# Antibody mutations against a DUF2577 domain-containing protein

The target is a DUF2577 domain-containing protein from Bacillales.

Target sequence: MKPNLNQGAGALLQVIREEVQRQLTGGRRKREPRQHVLGTIDAAYANDGSRPSVVIDGDPSPIGPFPYLSHYEPSAGDRVLLAKSGNKYVVTGKIV

Starting antibody Fv, numbered sequentially along each chain: VH: EVQLVESGGGLVQPGGSLRLSCAASGFTFSDYFMSWVRQAPGKGPEWVANINKKGDVIHYVDSVKGRFTISRDNAKNSLYLQMNSLRAEDTAVYYCARVGPGELAFDYWGQGTLVTVSS VL: DIQMTQSPSSLSASVGDRVTVTCRASEFIFDLLNWYQQKPGKAPKVLIYAADDLESGVPSRFSGSGSGTDFTLTISSLQPEDFATYYCQQGKSFPLTFGQGTKLEIK

Predicted structure:
Amino acid sequence: MKPNLNQGAGALLQVIREEVQRQLTGGRRKREPRQHVLGTIDAAYANDGSRPSVVIDGDPSPIGPFPYLSHYEPSAGDRVLLAKSGNKYVVTGKIV
Amino acid sequence: EVQLVESGGGLVQPGGSLRLSCAASGFTFSDYFMSWVRQAPGKGPEWVANINKKGDVIHYVDSVKGRFTISRDNAKNSLYLQMNSLRAEDTAVYYCARVGPGELAFDYWGQGTLVTVSS
Amino acid sequence: DIQMTQSPSSLSASVGDRVTVTCRASEFIFDLLNWYQQKPGKAPKVLIYAADDLESGVPSRFSGSGSGTDFTLTISSLQPEDFATYYCQQGKSFPLTFGQGTKLEIK
């Protein structure tokens, strides 16, 4: 299984996985990738403008790094929404 | 159009100090991370220092830590580099550069200001 | 620190030639590799972001490829104005680091 969530592969849902593990909903297996996912900017992120890793809800391991929209400035611990664009996920901004 | 104009370079003795300034225009300065990048004669570029939008996250190349201070004044659209305890190896053209988010590319550079550290 | 190694150090080519420059990172940098062109007496100018994204206004004869540790800049049909030194730079982590450069001479 590919480990890269930015490879591919939906709707709003809490669990997403494209890599080896894929999110499961309603008995489906890796057939319809989520369009929107929730996560938390990795606590080890240095707040330095680099592309961050994200801990996706339901998976304790950070994955990434992900691009982000230019108006957003990532900060460690931010709750974020990722949106799927083509085969890649993009951090769209902080949820408050 | 984006413009970055450096000033404050010159000839200085080892152990001396200089303060470089960079005047920015043509973009919303406070929306961008900024860097100083230097280039010694005949060499490739070397990143020196980086500062985030607010000025509260700062990084330096190891060789200048404790001697150089990057700062910004968003009200004046200006970036600064205070250089203390200058050494011969600090001799270079110093560029002000705008930093692209995520990829951390230097998407606009000024013309540079020459700093020569010599006895 | 991530070391960036470019090859060749220099090359000569004729107008119309296809030219390839390579850049290798000392550790995995995903696609976070930027390319610059520098002409004598001028500041560097960004050509390519994130391995393969051309900057606006850069001629389409320039292209980039690669991921991980190995990256390539290609000029598909060399023009006289392409005489310059080319640098790669990693954008994964601080300290940001550049390659040593590749000087391209046009015959």

All structures and mutation effects described here are computational predictions, not measurements.

## Heavy-chain valine 57 to alanine

The first candidate shortens heavy-chain Val57, which rests against target Asn47. The alanine variant is predicted to bind less strongly than the starting design, which remains the incumbent. Alanine hardly reaches Asn47, suggesting that valine's methyl groups supply useful packing.

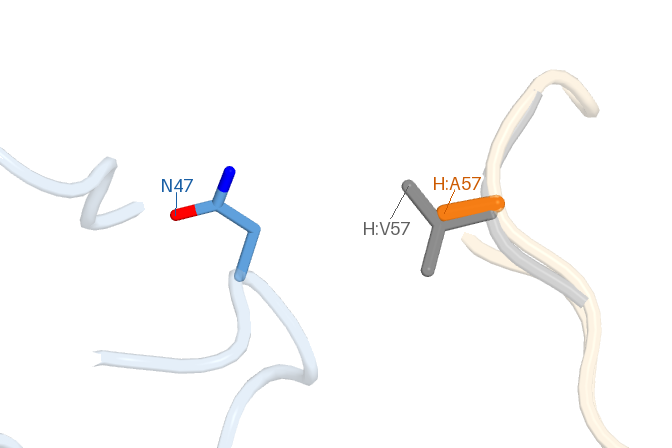
Heavy-chain valine 57 to alanine beside target Asn47, with the old side chain gray, the new one orange and the target blue. In every panel, a dashed line is a polar contact in that particular model; only those that persist from model to model count as bonds in the text.

## Heavy-chain lysine 53 to arginine and proline 101 to phenylalanine

Heavy-chain Lys53 contacts target Glu73, while heavy-chain Pro101 lies against target Tyr68 and Ser70. With both enlarged, the better predicted binder is by far the incumbent. The candidate cannot be placed reliably, and either mutation could be responsible.

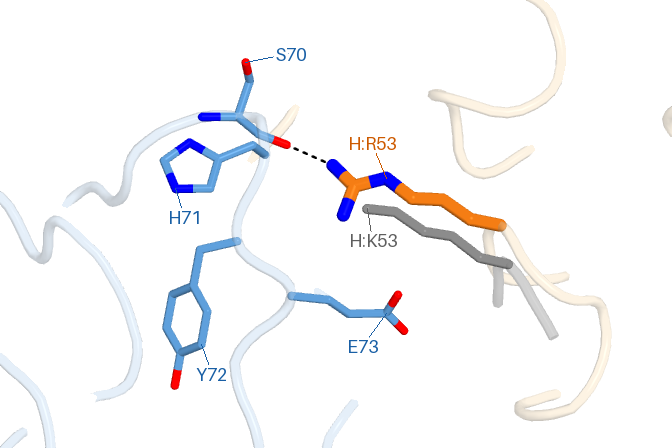
Heavy-chain lysine 53 to arginine, with target Ser70 through Glu73.

## Heavy-chain glycine 100 to tryptophan and light-chain serine 93 to glycine

Neither original residue touches the target consistently. Carrying both mutations, the antibody is expected to attach more firmly, and it becomes the incumbent. Heavy-chain Trp100 reaches target Ser70, heavy-chain Val57 gains contact with target Asp48, and light-chain Gly93 makes no stable contact. The broad indole ring plausibly adds packing, although its effect is not isolated.

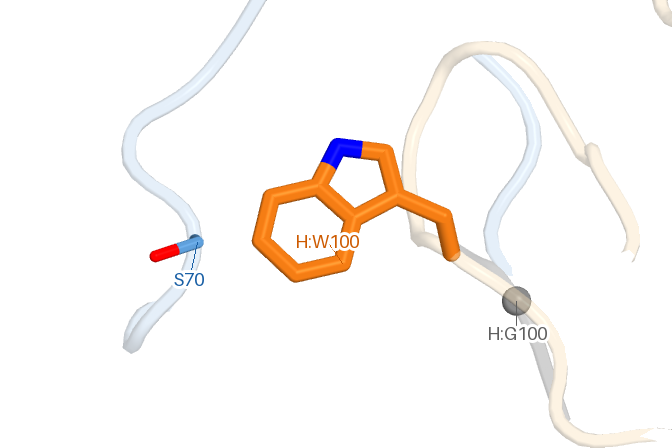
Heavy-chain glycine 100 to tryptophan, with target Ser70.

## Heavy-chain phenylalanine 33 to leucine and proline 101 to valine

Branched aliphatic residues replace heavy-chain Phe33, which covers target Asp48, Gly49 and Glu73, and heavy-chain Pro101, which meets target Tyr68 and Ser70. This variant is predicted to bind far less strongly. No dependable complex emerges; losing either the flat ring or proline's rigidity might explain this.

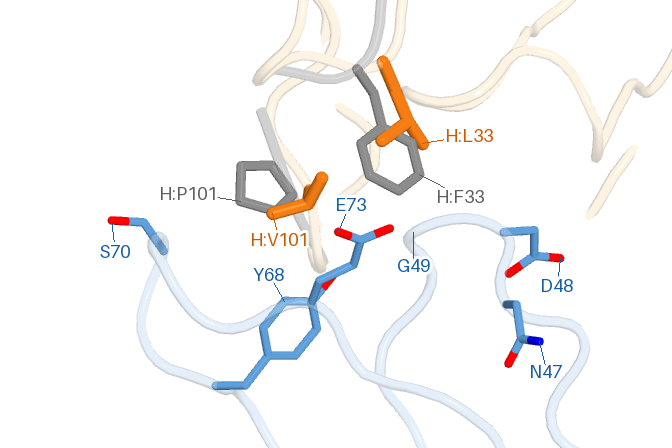
Heavy-chain phenylalanine 33 to leucine and proline 101 to valine, with target Asp48, Gly49, Tyr68, Ser70 and Glu73.

## Heavy-chain phenylalanine 33 to tyrosine

This mutation adds a hydroxyl to the ring over target Asp48, Gly49 and Glu73. Of the two designs, the incumbent is the better predicted binder. Tyrosine keeps the packing and adds hydrogen bonds to Glu73 and the Gly49 backbone, so the contacts do not explain the loss. Stripping water from these polar groups may cost more than the bonds return.

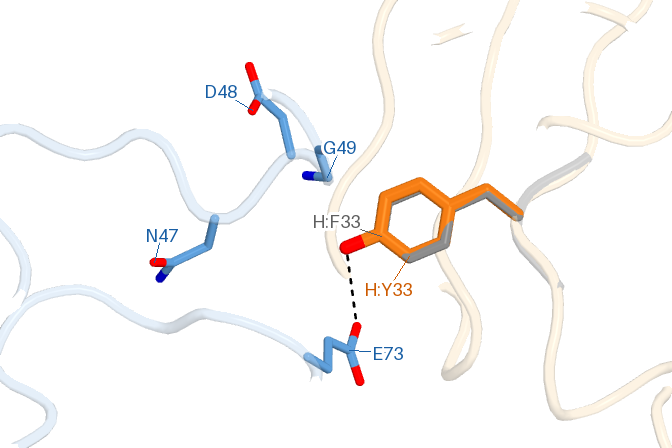
Heavy-chain phenylalanine 33 to tyrosine, with target Asn47, Asp48, Gly49 and Glu73.

## Heavy-chain lysine 53 to threonine and light-chain lysine 92 to leucine

Heavy-chain Lys53 adjoins target Glu73, and light-chain Lys92 grazes target Ser50. Without these lysines, the antibody is expected to attach much less firmly. Its placement is uncertain, but removing positive charge near an acidic site may be unfavorable.

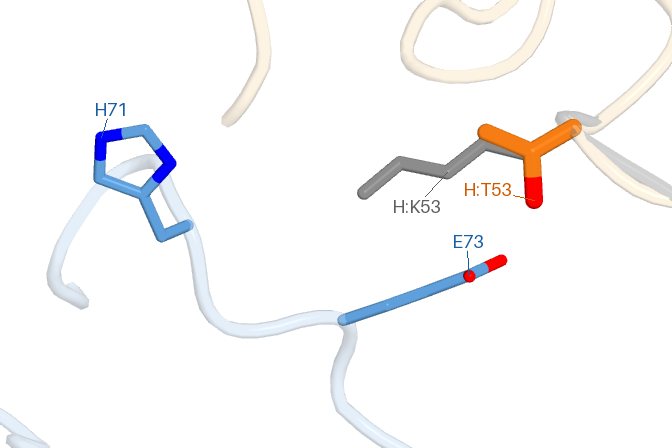
Heavy-chain lysine 53 to threonine, with target His71 and Glu73.

## Heavy-chain glycine 102 to aspartate

Aspartate replaces heavy-chain Gly102, whose backbone hydrogen-bonds to target Tyr68 and the target Gly49 backbone. The variant is predicted to bind far less strongly. It has no well-defined binding position, perhaps because a carboxylate is hard to accommodate where the backbones meet.

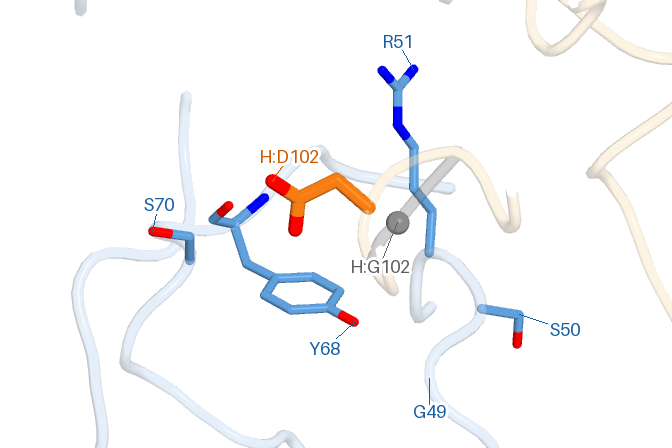
Heavy-chain glycine 102 to aspartate, with target Gly49, Arg51 and Tyr68.

## Light-chain phenylalanine 94 to leucine

Leucine replaces a light-chain ring that leans on target Asp48. Here the better predicted binder is the candidate, which becomes the incumbent.

Leucine keeps that contact while the antibody shifts. In the heavy chain, Asn52 gains a hydrogen bond to target Glu73, His59 meets target Ala46, and Gly102 forms a backbone hydrogen bond with target Arg51. Heavy-chain Val57 and Pro101 lose their packing against target Asp48 and Ser70, respectively. The smaller side chain apparently lets the wider interface settle into a better fit.

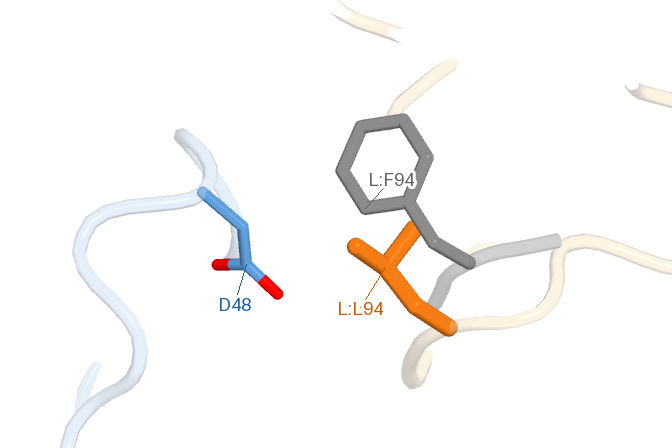
Light-chain phenylalanine 94 to leucine, with target Asp48.

## Heavy-chain asparagine 52 to tryptophan and light-chain leucine 94 to arginine

Heavy-chain Asn52 hydrogen-bonds to target Glu73, and light-chain Leu94 contacts target Asp48. Carrying larger residues at both positions, the antibody is expected to attach far less firmly. No trustworthy arrangement results, possibly because of crowding at either site.

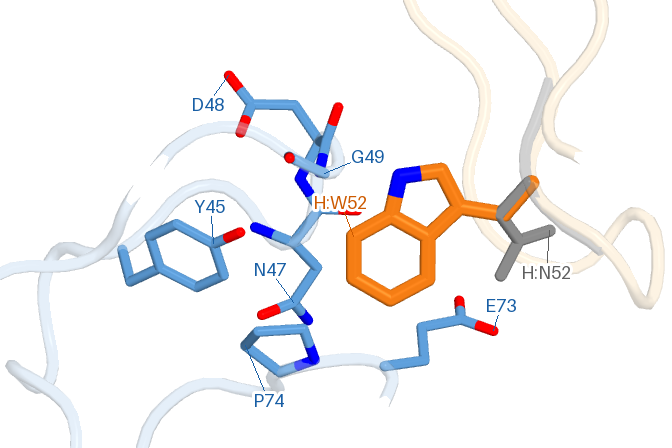
Heavy-chain asparagine 52 to tryptophan, with target Asn47, Asp48, Gly49 and Glu73.

## Heavy-chain leucine 104 to methionine and light-chain leucine 94 to tyrosine

The heavy-chain leucine sits against target Gly49 and Ser50, the light-chain leucine against target Asp48. Replacing both is predicted to weaken binding greatly. The new contacts are uncertain. Tyrosine may restore unhelpful aromatic bulk, but methionine could also contribute.

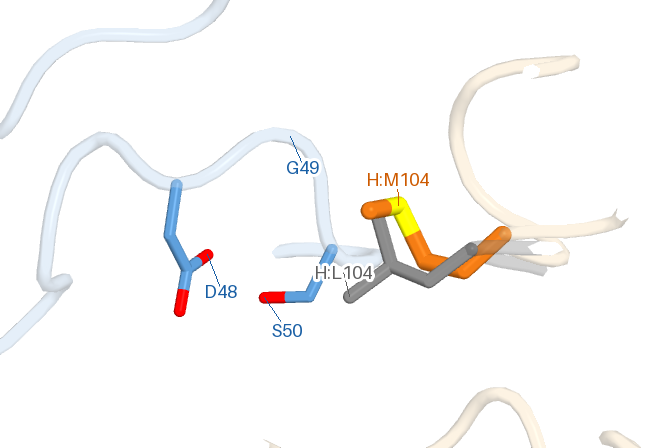
Heavy-chain leucine 104 to methionine, with target Asp48, Gly49 and Ser50.

## Heavy-chain phenylalanine 106 to leucine and light-chain leucine 94 to valine

This candidate shrinks heavy-chain Phe106, which lacks a persistent target contact, and light-chain Leu94, beside target Asp48. It is the better predicted binder and replaces the incumbent. Light-chain Val94 keeps the packing and adds a hydrogen bond from its backbone to Asp48, while heavy-chain Asn52 now also packs against target Glu73. Valine may permit a closer approach, though the two mutations' effects cannot be separated.

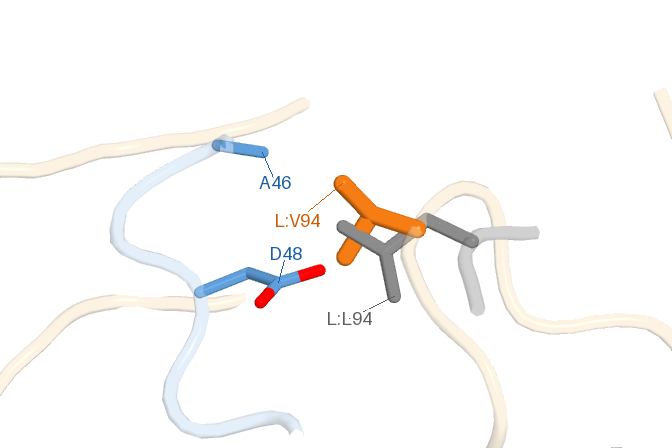
Light-chain leucine 94 to valine, with target Ala46 and Asp48.

## Heavy-chain lysine 53 to phenylalanine and light-chain glycine 91 to tyrosine

Heavy-chain Lys53 now only brushes target Ser70, His71 and Glu73, as light-chain Gly91 does target Ser50. With aromatic rings at both positions, the antibody is expected to attach much less firmly. The complex is poorly defined; added bulk or lost charge could be the cause.

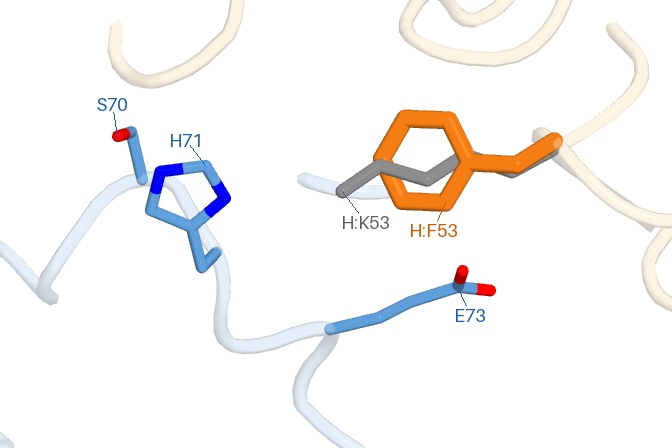
Heavy-chain lysine 53 to phenylalanine, with target Ser70, His71 and Glu73.

## Light-chain phenylalanine 30 to tyrosine and glycine 93 to arginine

Light-chain Phe30 rests on target Pro65, and light-chain Gly93 skims target Asp48 and Ser50. The double variant is predicted to bind about as strongly, so the incumbent stays. Tyrosine preserves the proline contact and arginine scarcely meets Asp48, consistent with little change.

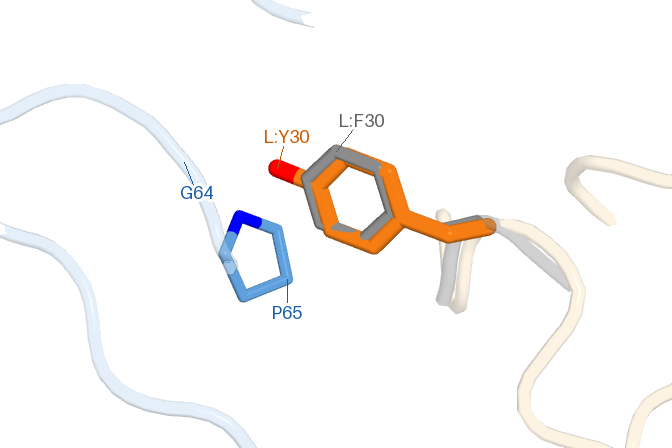
Light-chain phenylalanine 30 to tyrosine, with target Gly64 and Pro65.

## Heavy-chain proline 101 to phenylalanine and light-chain phenylalanine 30 to methionine

Heavy-chain Pro101 now lightly touches target Gly49 and Tyr68, while light-chain Phe30 covers target Pro65. Against this double mutant, the incumbent is the better predicted binder. The new phenylalanine packs against target Tyr68 and Ser70 and methionine retains Pro65, so the contacts offer no clear explanation. Lost loop rigidity or lost aromatic packing may matter.

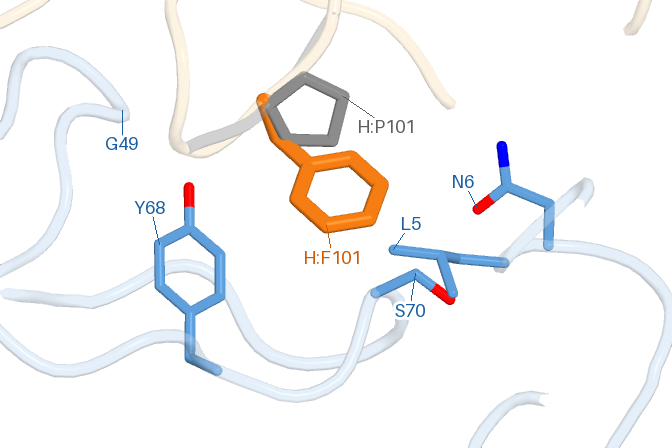
Heavy-chain proline 101 to phenylalanine, with target Gly49, Tyr68 and Ser70.

## Heavy-chain phenylalanine 33 to histidine and leucine 104 to glutamate

Heavy-chain Phe33 spans target Asp48, Gly49 and Glu73, and heavy-chain Leu104 meets target Gly49 and Ser50. Carrying the polar replacements, the antibody is expected to attach far less firmly. Its position is unresolved. Hydrophobic packing probably suffers, and target Asp48 may repel the glutamate.

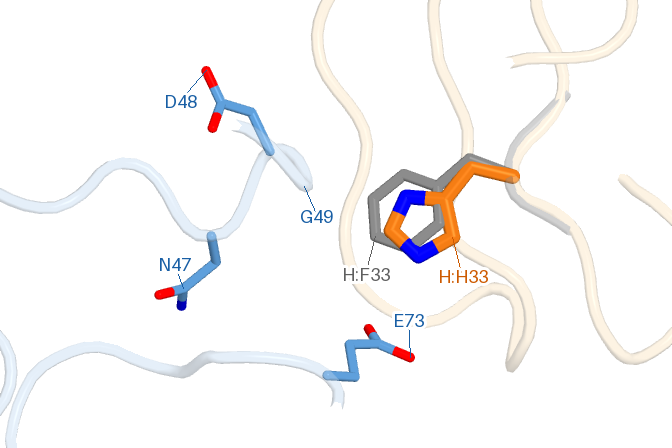
Heavy-chain phenylalanine 33 to histidine, with target Asn47, Asp48, Gly49 and Glu73.

## Heavy-chain glycine 102 to leucine

Leucine replaces the glycine whose backbone hydrogen-bonds to those of target Gly49 and Arg51. The variant is predicted to bind less strongly and is dropped. Leucine packs against target Arg51, Pro67 and Tyr68, and heavy-chain Leu104 reaches target Asp48, but only the Gly49 backbone bond survives. The extra packing apparently cannot replace the close backbone pairing that glycine allows.

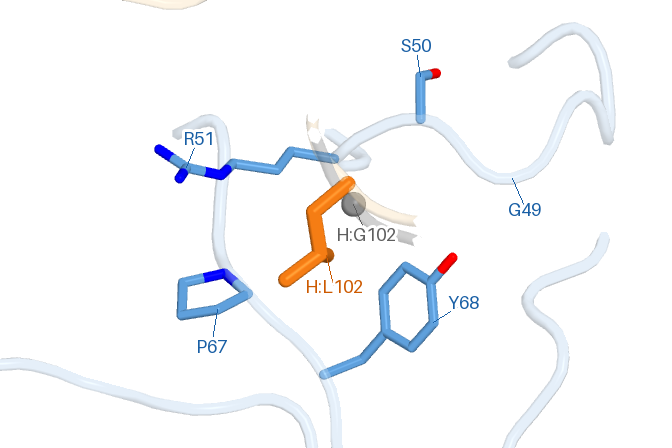
Heavy-chain glycine 102 to leucine, with target Gly49, Arg51, Pro67 and Tyr68.

## The resulting design and what the target favors

The best design carries heavy-chain glycine 100 to tryptophan and phenylalanine 106 to leucine, plus light-chain serine 93 to glycine and phenylalanine 94 to valine. Its interface is confidently modelled, and its predicted binding is far stronger than the starting design's.

Final sequence: VH: EVQLVESGGGLVQPGGSLRLSCAASGFTFSDYFMSWVRQAPGKGPEWVANINKKGDVIHYVDSVKGRFTISRDNAKNSLYLQMNSLRAEDTAVYYCARVWPGELALDYWGQGTLVTVSS VL: DIQMTQSPSSLSASVGDRVTVTCRASEFIFDLLNWYQQKPGKAPKVLIYAADDLESGVPSRFSGSGSGTDFTLTISSLQPEDFATYYCQQGKGVPLTFGQGTKLEIK

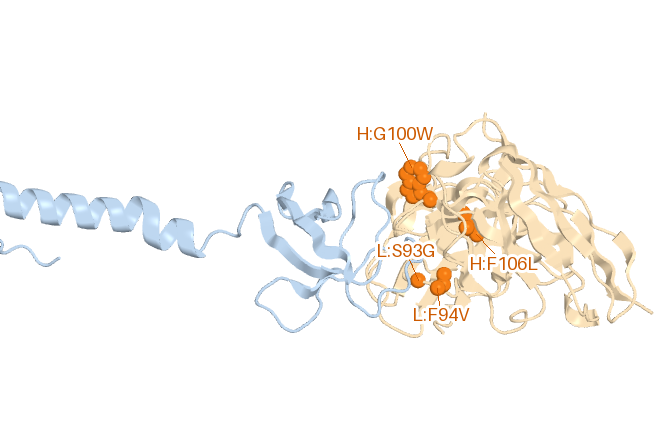
The final complex, with the target pale blue, the antibody pale orange and the mutated side chains as orange spheres.

The predictions favor a close fit to the target loop from Ala46 to Arg51. In the heavy chain, this means glycine at 102 for backbone pairing, phenylalanine at 33, and aliphatic packing from Val57 and Leu104. Heavy-chain Glu103 forms a salt bridge with target Arg51, while heavy-chain Asn52 and His59 hydrogen-bond to target Glu73 and the Ala46 backbone. In the light chain, a compact aliphatic residue at 94 suits target Asp48, Leu32 lies against target Arg51, and an aromatic ring at 30 suits target Pro65.

The predictions disfavor aspartate or leucine at heavy-chain 102, tyrosine at 33 and alanine at 57. Replacing heavy-chain Lys53, Pro101 or Leu104 also fares poorly, though only paired mutations support this. Additional contacts alone do not ensure stronger predicted binding.